# Side-chain swaps in a minibinder against phosphopantetheine adenylyltransferase

The target was phosphopantetheine adenylyltransferase from Euryarchaeota, an enzyme of coenzyme A biosynthesis. The site spanned helices and loops from distant parts of its sequence.

Target sequence: MTRKYKKIAFSGSFAPLHKGHELVIRKAITLSESLVIGLTSDEYLRRKGVFMPYNKRKEELEKLFSKLNFDKYEIVEINGPFDEKAMDKDIEAIILTEENLDKGKKLNEIRESRGIKPLDLVVIPLVLAEDGEKISSTRIRRGEIDRNGRIIKNKVRN

Starting binder, 63 residues: SKKYSKEEKEEIARMFLEALRKMEYLYYSDDDARYVLRSYGFNDREIEKVIRQWRRIKRELLQ

Predicted structure:
Amino acid sequence: MTRKYKKIAFSGSFAPLHKGHELVIRKAITLSESLVIGLTSDEYLRRKGVFMPYNKRKEELEKLFSKLNFDKYEIVEINGPFDEKAMDKDIEAIILTEENLDKGKKLNEIRESRGIKPLDLVVIPLVLAEDGEKISSTRIRRGEIDRNGRIIKNKVRN
Amino acid sequence: SKKYSKEEKEEIARMFLEALRKMEYLYYSDDDARYVLRSYGFNDREIEKVIRQWRRIKRELLQ
């Protein structure tokens, strides 16, 4: 059984993990023998006004990988999209949503400036919620939708 | 693990309470909020001071 890549990267905050992230991870598993998840630090997130602890976000990812019966993954803490861990020579591709394409291109500029092979950029469309709008972690944190993109009818606000 | 100065903790608390005012984290229990603050190195006294404000804001948002 031969995958296109030996190691693919996927980075994000996963604050919280949702169906959109799951579908990207499912695609990554079909493309690569192993997966490196770059998980943003609490320091990085607080600067963006997001307050979901690293260990809880990591636990949700671990539960997802267990559900997918996939164990060839590593979760590494990063301080942003251009963290030194993204310069690993063994990473062959990065999978990302279309809204993050510019960050992927910039990452490749940095890798090339350091003599490191650029990554294949694997671009995935955004996943929509039940109401036709994108699934986003902000909407979930506000209680507008659940992690599967379903509208929450008993919201605590008017 | 980064250590935060008093001034940084005050900023963290302000931003966390502001996120709640924007209707984020309403589903967090008081203990969830305590866990967040502890992950940034707040001690028990600092935590309970912020939690009093957290509870007040939640009550206002839920009516």

On the target, one stretch ran from helical D42, E43 and R46 through the G49–P53 loop to K56. Another included helical T138, R141 and R142, with V156 in a later loop. All structures and outcomes here came from computational prediction, and none was measured. Each step modified the parent, meaning the best design up to that point.

## Step 1: E24S and S39Q

E24S with S39Q was predicted to reduce affinity relative to the parent. The binder's loop residue E24 had formed salt bridges with target R141 and R142, which a short, neutral serine cannot make. S39, in helix 2, had only grazed target D42 and P53. The variant could not be placed reliably, so neither swap could be singled out.

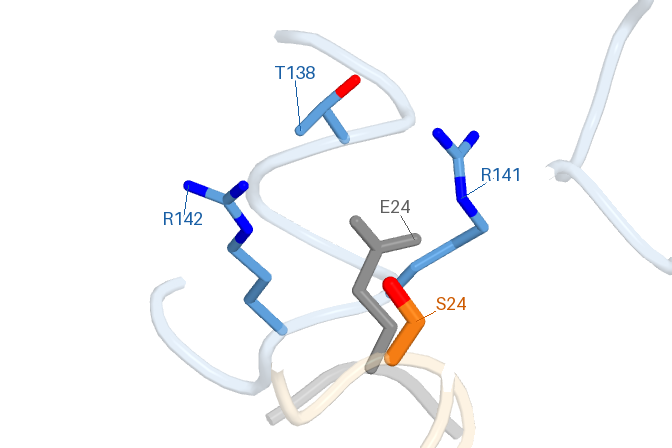
E24S near target T138, R141 and R142, with the old side chain in gray, the new one in orange and target residues in blue. Only one of the repeated predictions is pictured each time, with dashes for its possible hydrogen bonds; the text counts only contacts that most of the models share.

## Step 2: L26F, V36W, Y40H and L61F

With L26F, V36W, Y40H and L61F, predicted binding came out weaker than for the parent. In helix 2, V36 had rested on target F51 and P53, while Y40 had touched D42, R46 and F51 and hydrogen-bonded to the D42 backbone. Loop residue L26 had met target V156, and L61 in helix 3 had skimmed R157. The larger rings may have crowded the interface, but the variant's pose was too uncertain to tell.

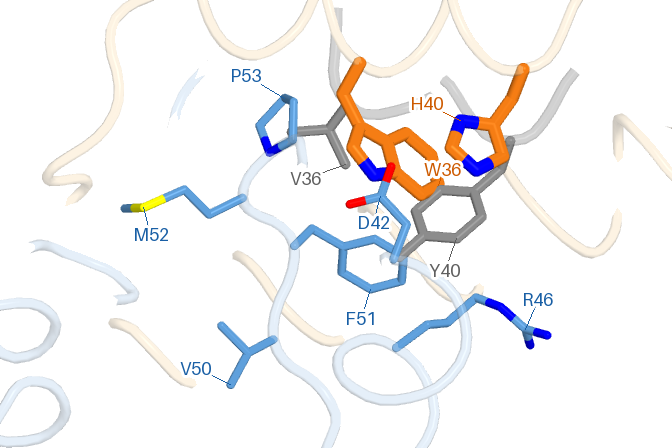
Y40H and V36W near target D42, R46, F51 and P53.

## Step 3: E24Q

With E24Q, the binder was predicted to outperform the parent. Glutamine kept the length of glutamate without its charge, trading the salt bridges to target R141 and R142 for a hydrogen bond and contact with R141. Binder Y40 also lost touch with target F51. A neutral partner apparently sufficed here, though the contacts did not explain the gain. Q24 was carried forward.

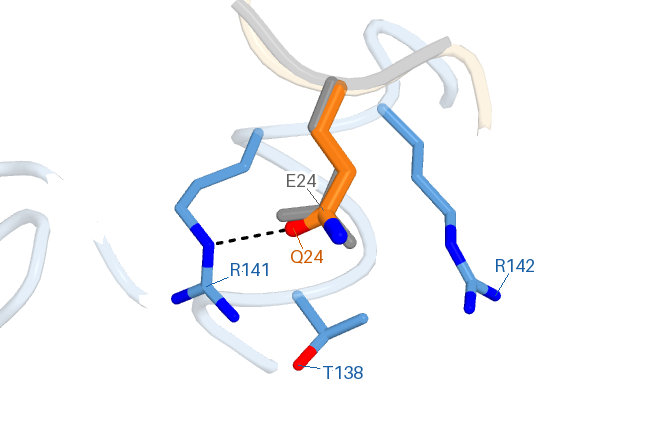
E24Q near target T138, R141 and R142.

## Step 4: M23G

Introduced into the binder, M23G improved predicted affinity. This loop position only brushed target R141 and R142, before and after. Glycine may have let the loop bend more easily, but no contact change accounted for the result. G23 joined the parent.

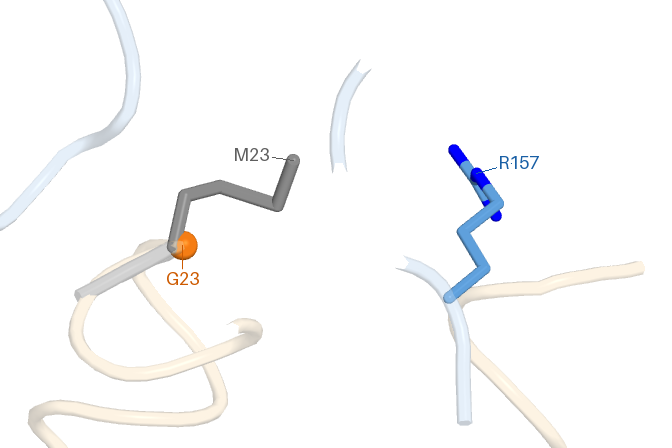
M23G shown with target R157.

## Step 5: A19S and Q24E

For A19S with Q24E, the predicted binding verdict was strongly unfavorable. Position 19, in helix 1, stayed at the fringe of target G49 and F51. E24 restored the salt bridges to target R141 and R142 in place of glutamine's hydrogen bond, and binder Y40 regained F51. These seemingly helpful contacts left the drop unexplained, and both swaps were discarded.

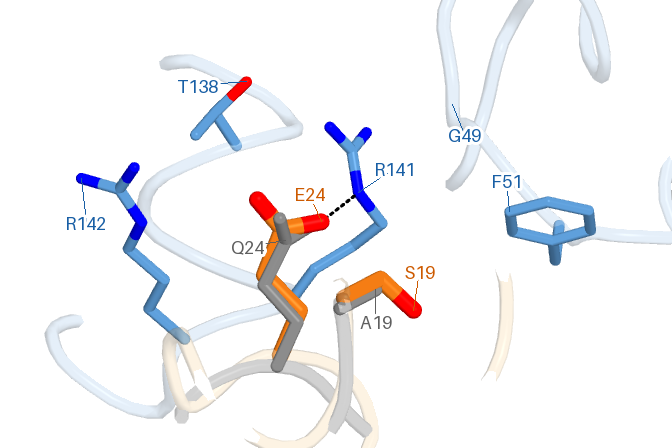
Q24E and A19S near target G49, F51, R141 and R142.

## Step 6: M15E, A19S, Y25H and Y27G

The variant carrying M15E, A19S, Y25H and Y27G was predicted to stabilize binding. In helix 1, M15 had lain against target F51, whereas E15 formed a salt bridge with R46. S19 now contacted F51.

In the loop, H25 kept tyrosine's hydrogen bond to the target F51 backbone and reached V50, but let go of R141. G27 replaced the Y27 ring's contact with R141 by a backbone-to-backbone hydrogen bond. Binder L26 gained a similar bond, and Y28 settled against R141. Smaller side chains plausibly let the loop's main chain approach that arginine.

Lost were the hydrogen bonds from binder Q24 to R141 and from Y40 to D42, along with V36's contact with P53. All four swaps were kept, with no way to divide the credit.

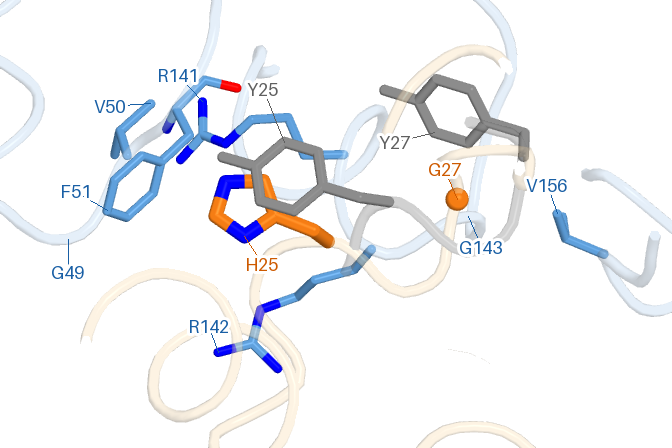
Y25H and Y27G near target V50, F51, R141 and R142.

## Step 7: K58R

K58R was predicted to preserve the parent's affinity. Neither basic side chain made lasting contact with the target from this spot in helix 3, which fitted the neutral result. The parent kept K58.

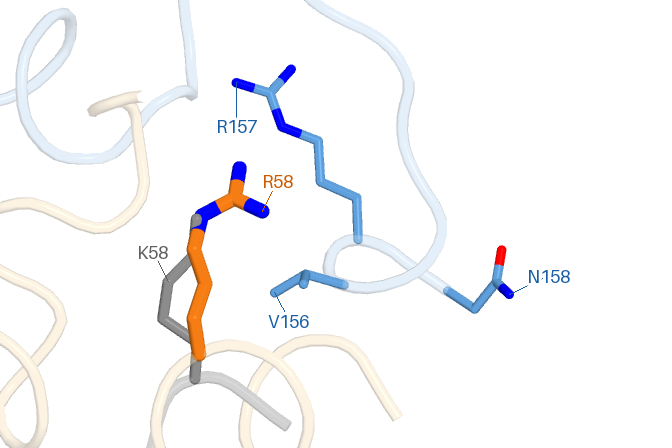
K58R shown with target V156, R157 and N158.

## Step 8: Y4L, F16Y, G27K and Y40Q

With Y4L, F16Y, G27K and Y40Q, modelled binding came out far weaker than for the parent. Y4, in the opening loop, had hydrogen-bonded to target E43, which a leucine side chain cannot do. F16 in helix 1 and Y40 in helix 2 had both leaned on target F51, and both became more polar. K27 put a positive charge where glycine had bonded to the target R141 backbone. Any of these could have hurt, and no dependable pose emerged to separate them.

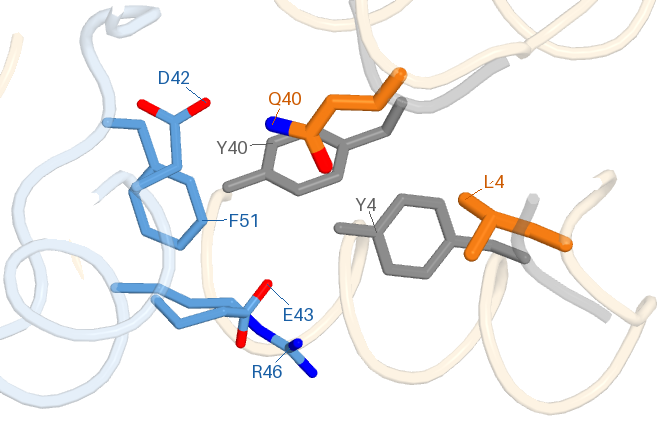
Y40Q and Y4L, overlaid on the parent's pose, near target D42, E43, R46 and F51.

## Step 9: I12L and E15M

With I12L and E15M, the binder was predicted to underperform the parent. In helix 1, L12 lay against target R46 as isoleucine had. M15 touched target F51 but gave up the R46 salt bridge, and binder Y4 lost its hydrogen bond to E43. The missing polar contacts were a plausible cause, although neither swap was tested alone.

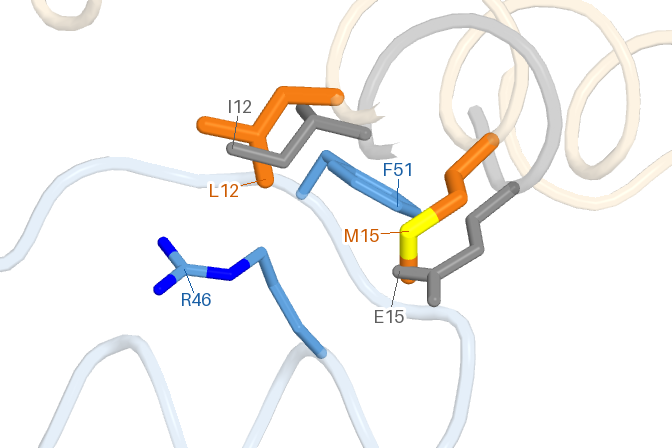
I12L and E15M near target R46 and F51.

## Step 10: E11Q and Q24E

Introduced together, E11Q and Q24E raised predicted affinity. Position 11 in helix 1 remained marginal to target R46. Q24 had been only loosely in touch with the target in this parent, whereas E24 contacted V50 and formed salt bridges with R141 and R142. Binder S19 also gained a hydrogen bond to the target G49 backbone.

Q24E had been part of the decline in step 5, so its value may have depended on the loop reshaped in step 6, or on the accompanying swap. Both swaps were carried forward.

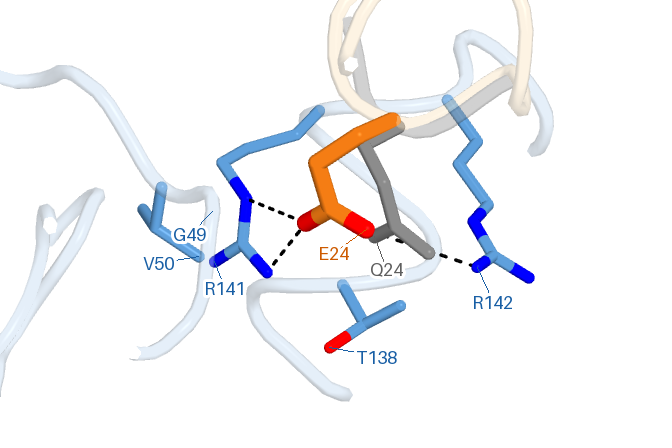
Q24E near target V50, R141 and R142.

## Step 11: I12W

For I12W, the predicted binding verdict was unfavorable. Tryptophan kept isoleucine's contact with target R46 and extended to F51, but binder D32 in helix 2 lost its salt bridge to target K56. The bulky ring may have shifted the binder enough to cost more than it added.

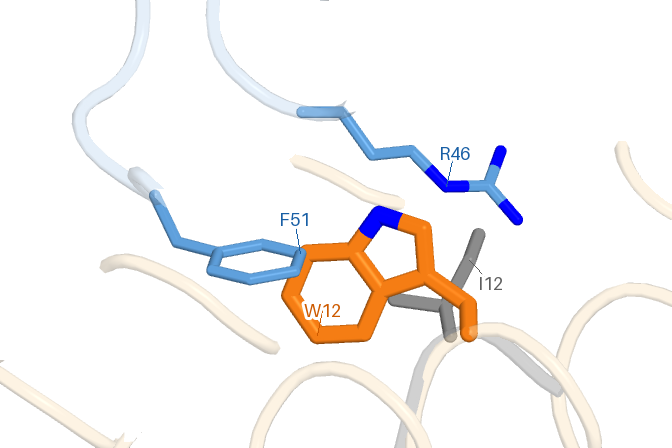
I12W near target R46 and F51.

## Step 12: I12Q

I12Q was predicted to be strongly destabilizing for binding. Glutamine still touched target R46 and added a hydrogen bond to it, yet the salt bridge from binder E15 to R46 disappeared. The amide may have competed for the arginine, whereas nonpolar isoleucine could support its side chain and leave the charged tip to E15.

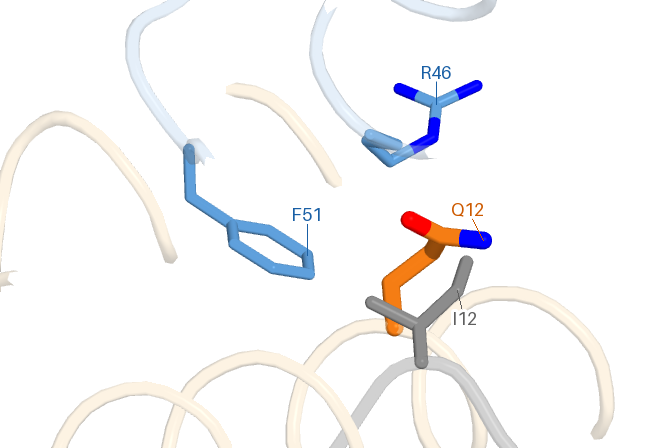
I12Q near target R46 and F51.

## Step 13: E15G, Y28K, R59Q and L62V

E15G, Y28K, R59Q and L62V together were predicted to reduce affinity sharply. Glycine removed the side chain that had paired with target R46 and touched F51. Lysine replaced loop residue Y28, which had hydrogen-bonded to the target F51 backbone and rested against M52 and R141. In helix 3, R59 had no persistent contact and L62 only grazed target V156. The first two swaps were the likelier causes, but the variant's placement was unreliable.

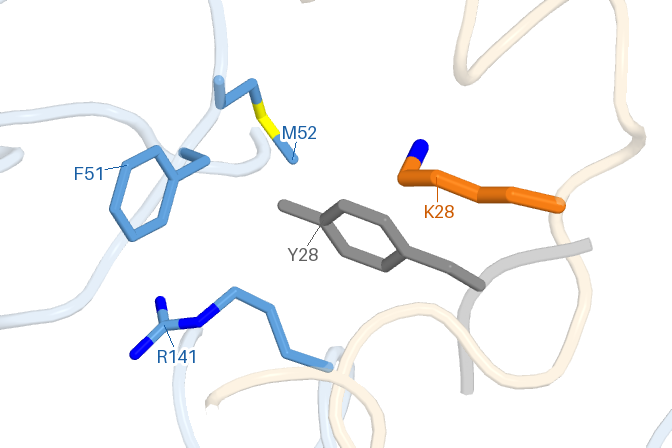
Y28K near target F51, M52 and R141.

## Step 14: Y28N

With Y28N alone, predicted binding came out far weaker than for the parent. Asparagine lost the hydrogen bond to target F51 and the contact with M52, and it scarcely reached R141. A new backbone hydrogen bond between binder H25 and R141 did not compensate. Tyrosine's long ring and hydroxyl appeared suited to spanning the two stretches of the site.

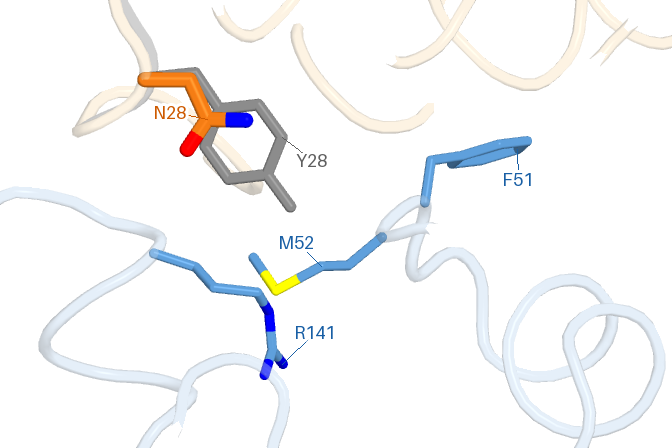
Y28N near target F51, M52 and R141.

## Step 15: E15L and V36I

With E15L and V36I, the binder was predicted to fall far short of the parent. L15 kept contact with target F51 but could not form the R46 salt bridge, and binder I12 lost R46 too. I36 added target P53 to valine's F51 contact, while binder Y40 moved against R46 and hydrogen-bonded to it. As in steps 9 and 12, the decline coincided with losing the E15–R46 pair, though V36I could have contributed.

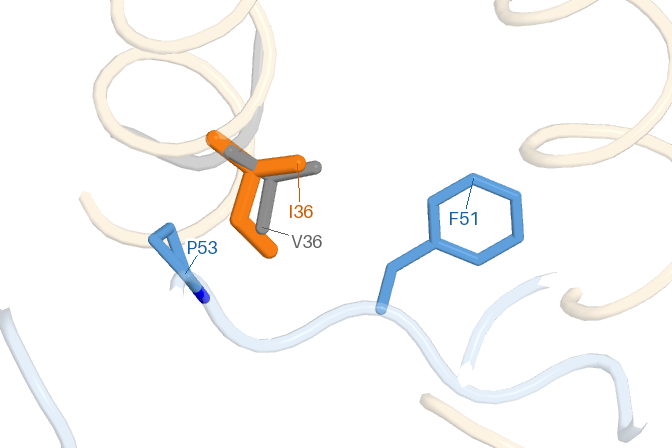
V36I near target F51 and P53.

## Step 16: R59G

Introduced into helix 3, R59G left predicted affinity about the same. Neither residue held a contact with the target, and a new contact between binder Y28 and target F51 brought no clear benefit. The parent kept R59.

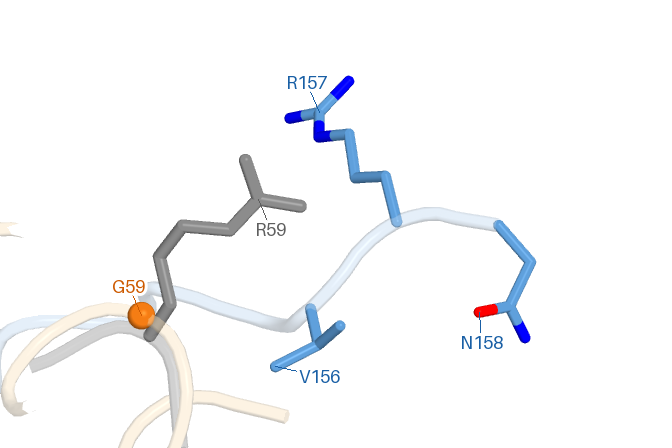
R59G shown with target V156, R157 and N158.

## The resulting design

The best design came from step 10. It carried E11Q, M15E, A19S, M23G, Y25H and Y27G, with position 24 back at glutamate. It was predicted to bind far better than the start, and its interface was modelled with confidence.

Final sequence: SKKYSKEEKEQIAREFLESLRKGEHLGYSDDDARYVLRSYGFNDREIEKVIRQWRRIKRELLQ

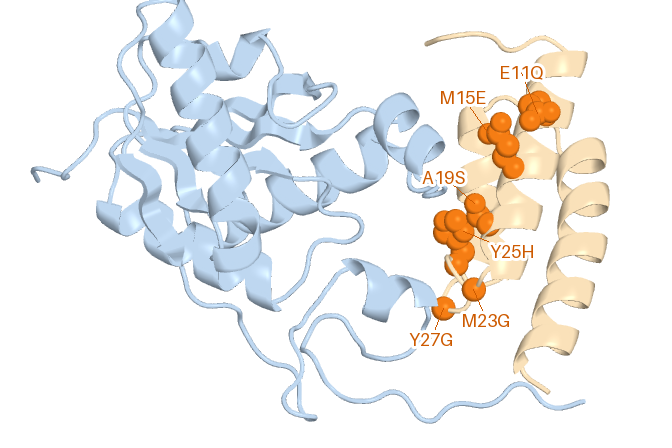
The whole final complex, with the target in pale blue, the binder in pale orange and side chains that differ from the start as orange spheres.

## What this target wants from a binder

The predictions favored surrounding target F51 with aromatic and nonpolar side chains, including binder F16, H25, V36 and Y40. The target loop's backbone took hydrogen bonds from binder S19, H25 and Y28. Tyrosine at 28 had the clearest support, since asparagine alone caused a large predicted loss.

At target R46, the predictions favored a compact nonpolar residue at binder position 12 beside glutamate at 15. Near target R141 and R142, they favored glycines at 23 and 27, with the backbone of 26 and 27 bonding to R141. Glutamate at 24 suited the final loop, though glutamine had done better earlier. Binder D32 and Y35 met target K56, but were never varied.

The swaps to avoid were bulky or polar residues at 12 and the loss of the ring at 28. Every variant that removed glutamate from 15 also fared worse, always with other swaps present. Single swaps at 58 and 59, which made no lasting target contact, changed little in the predictions.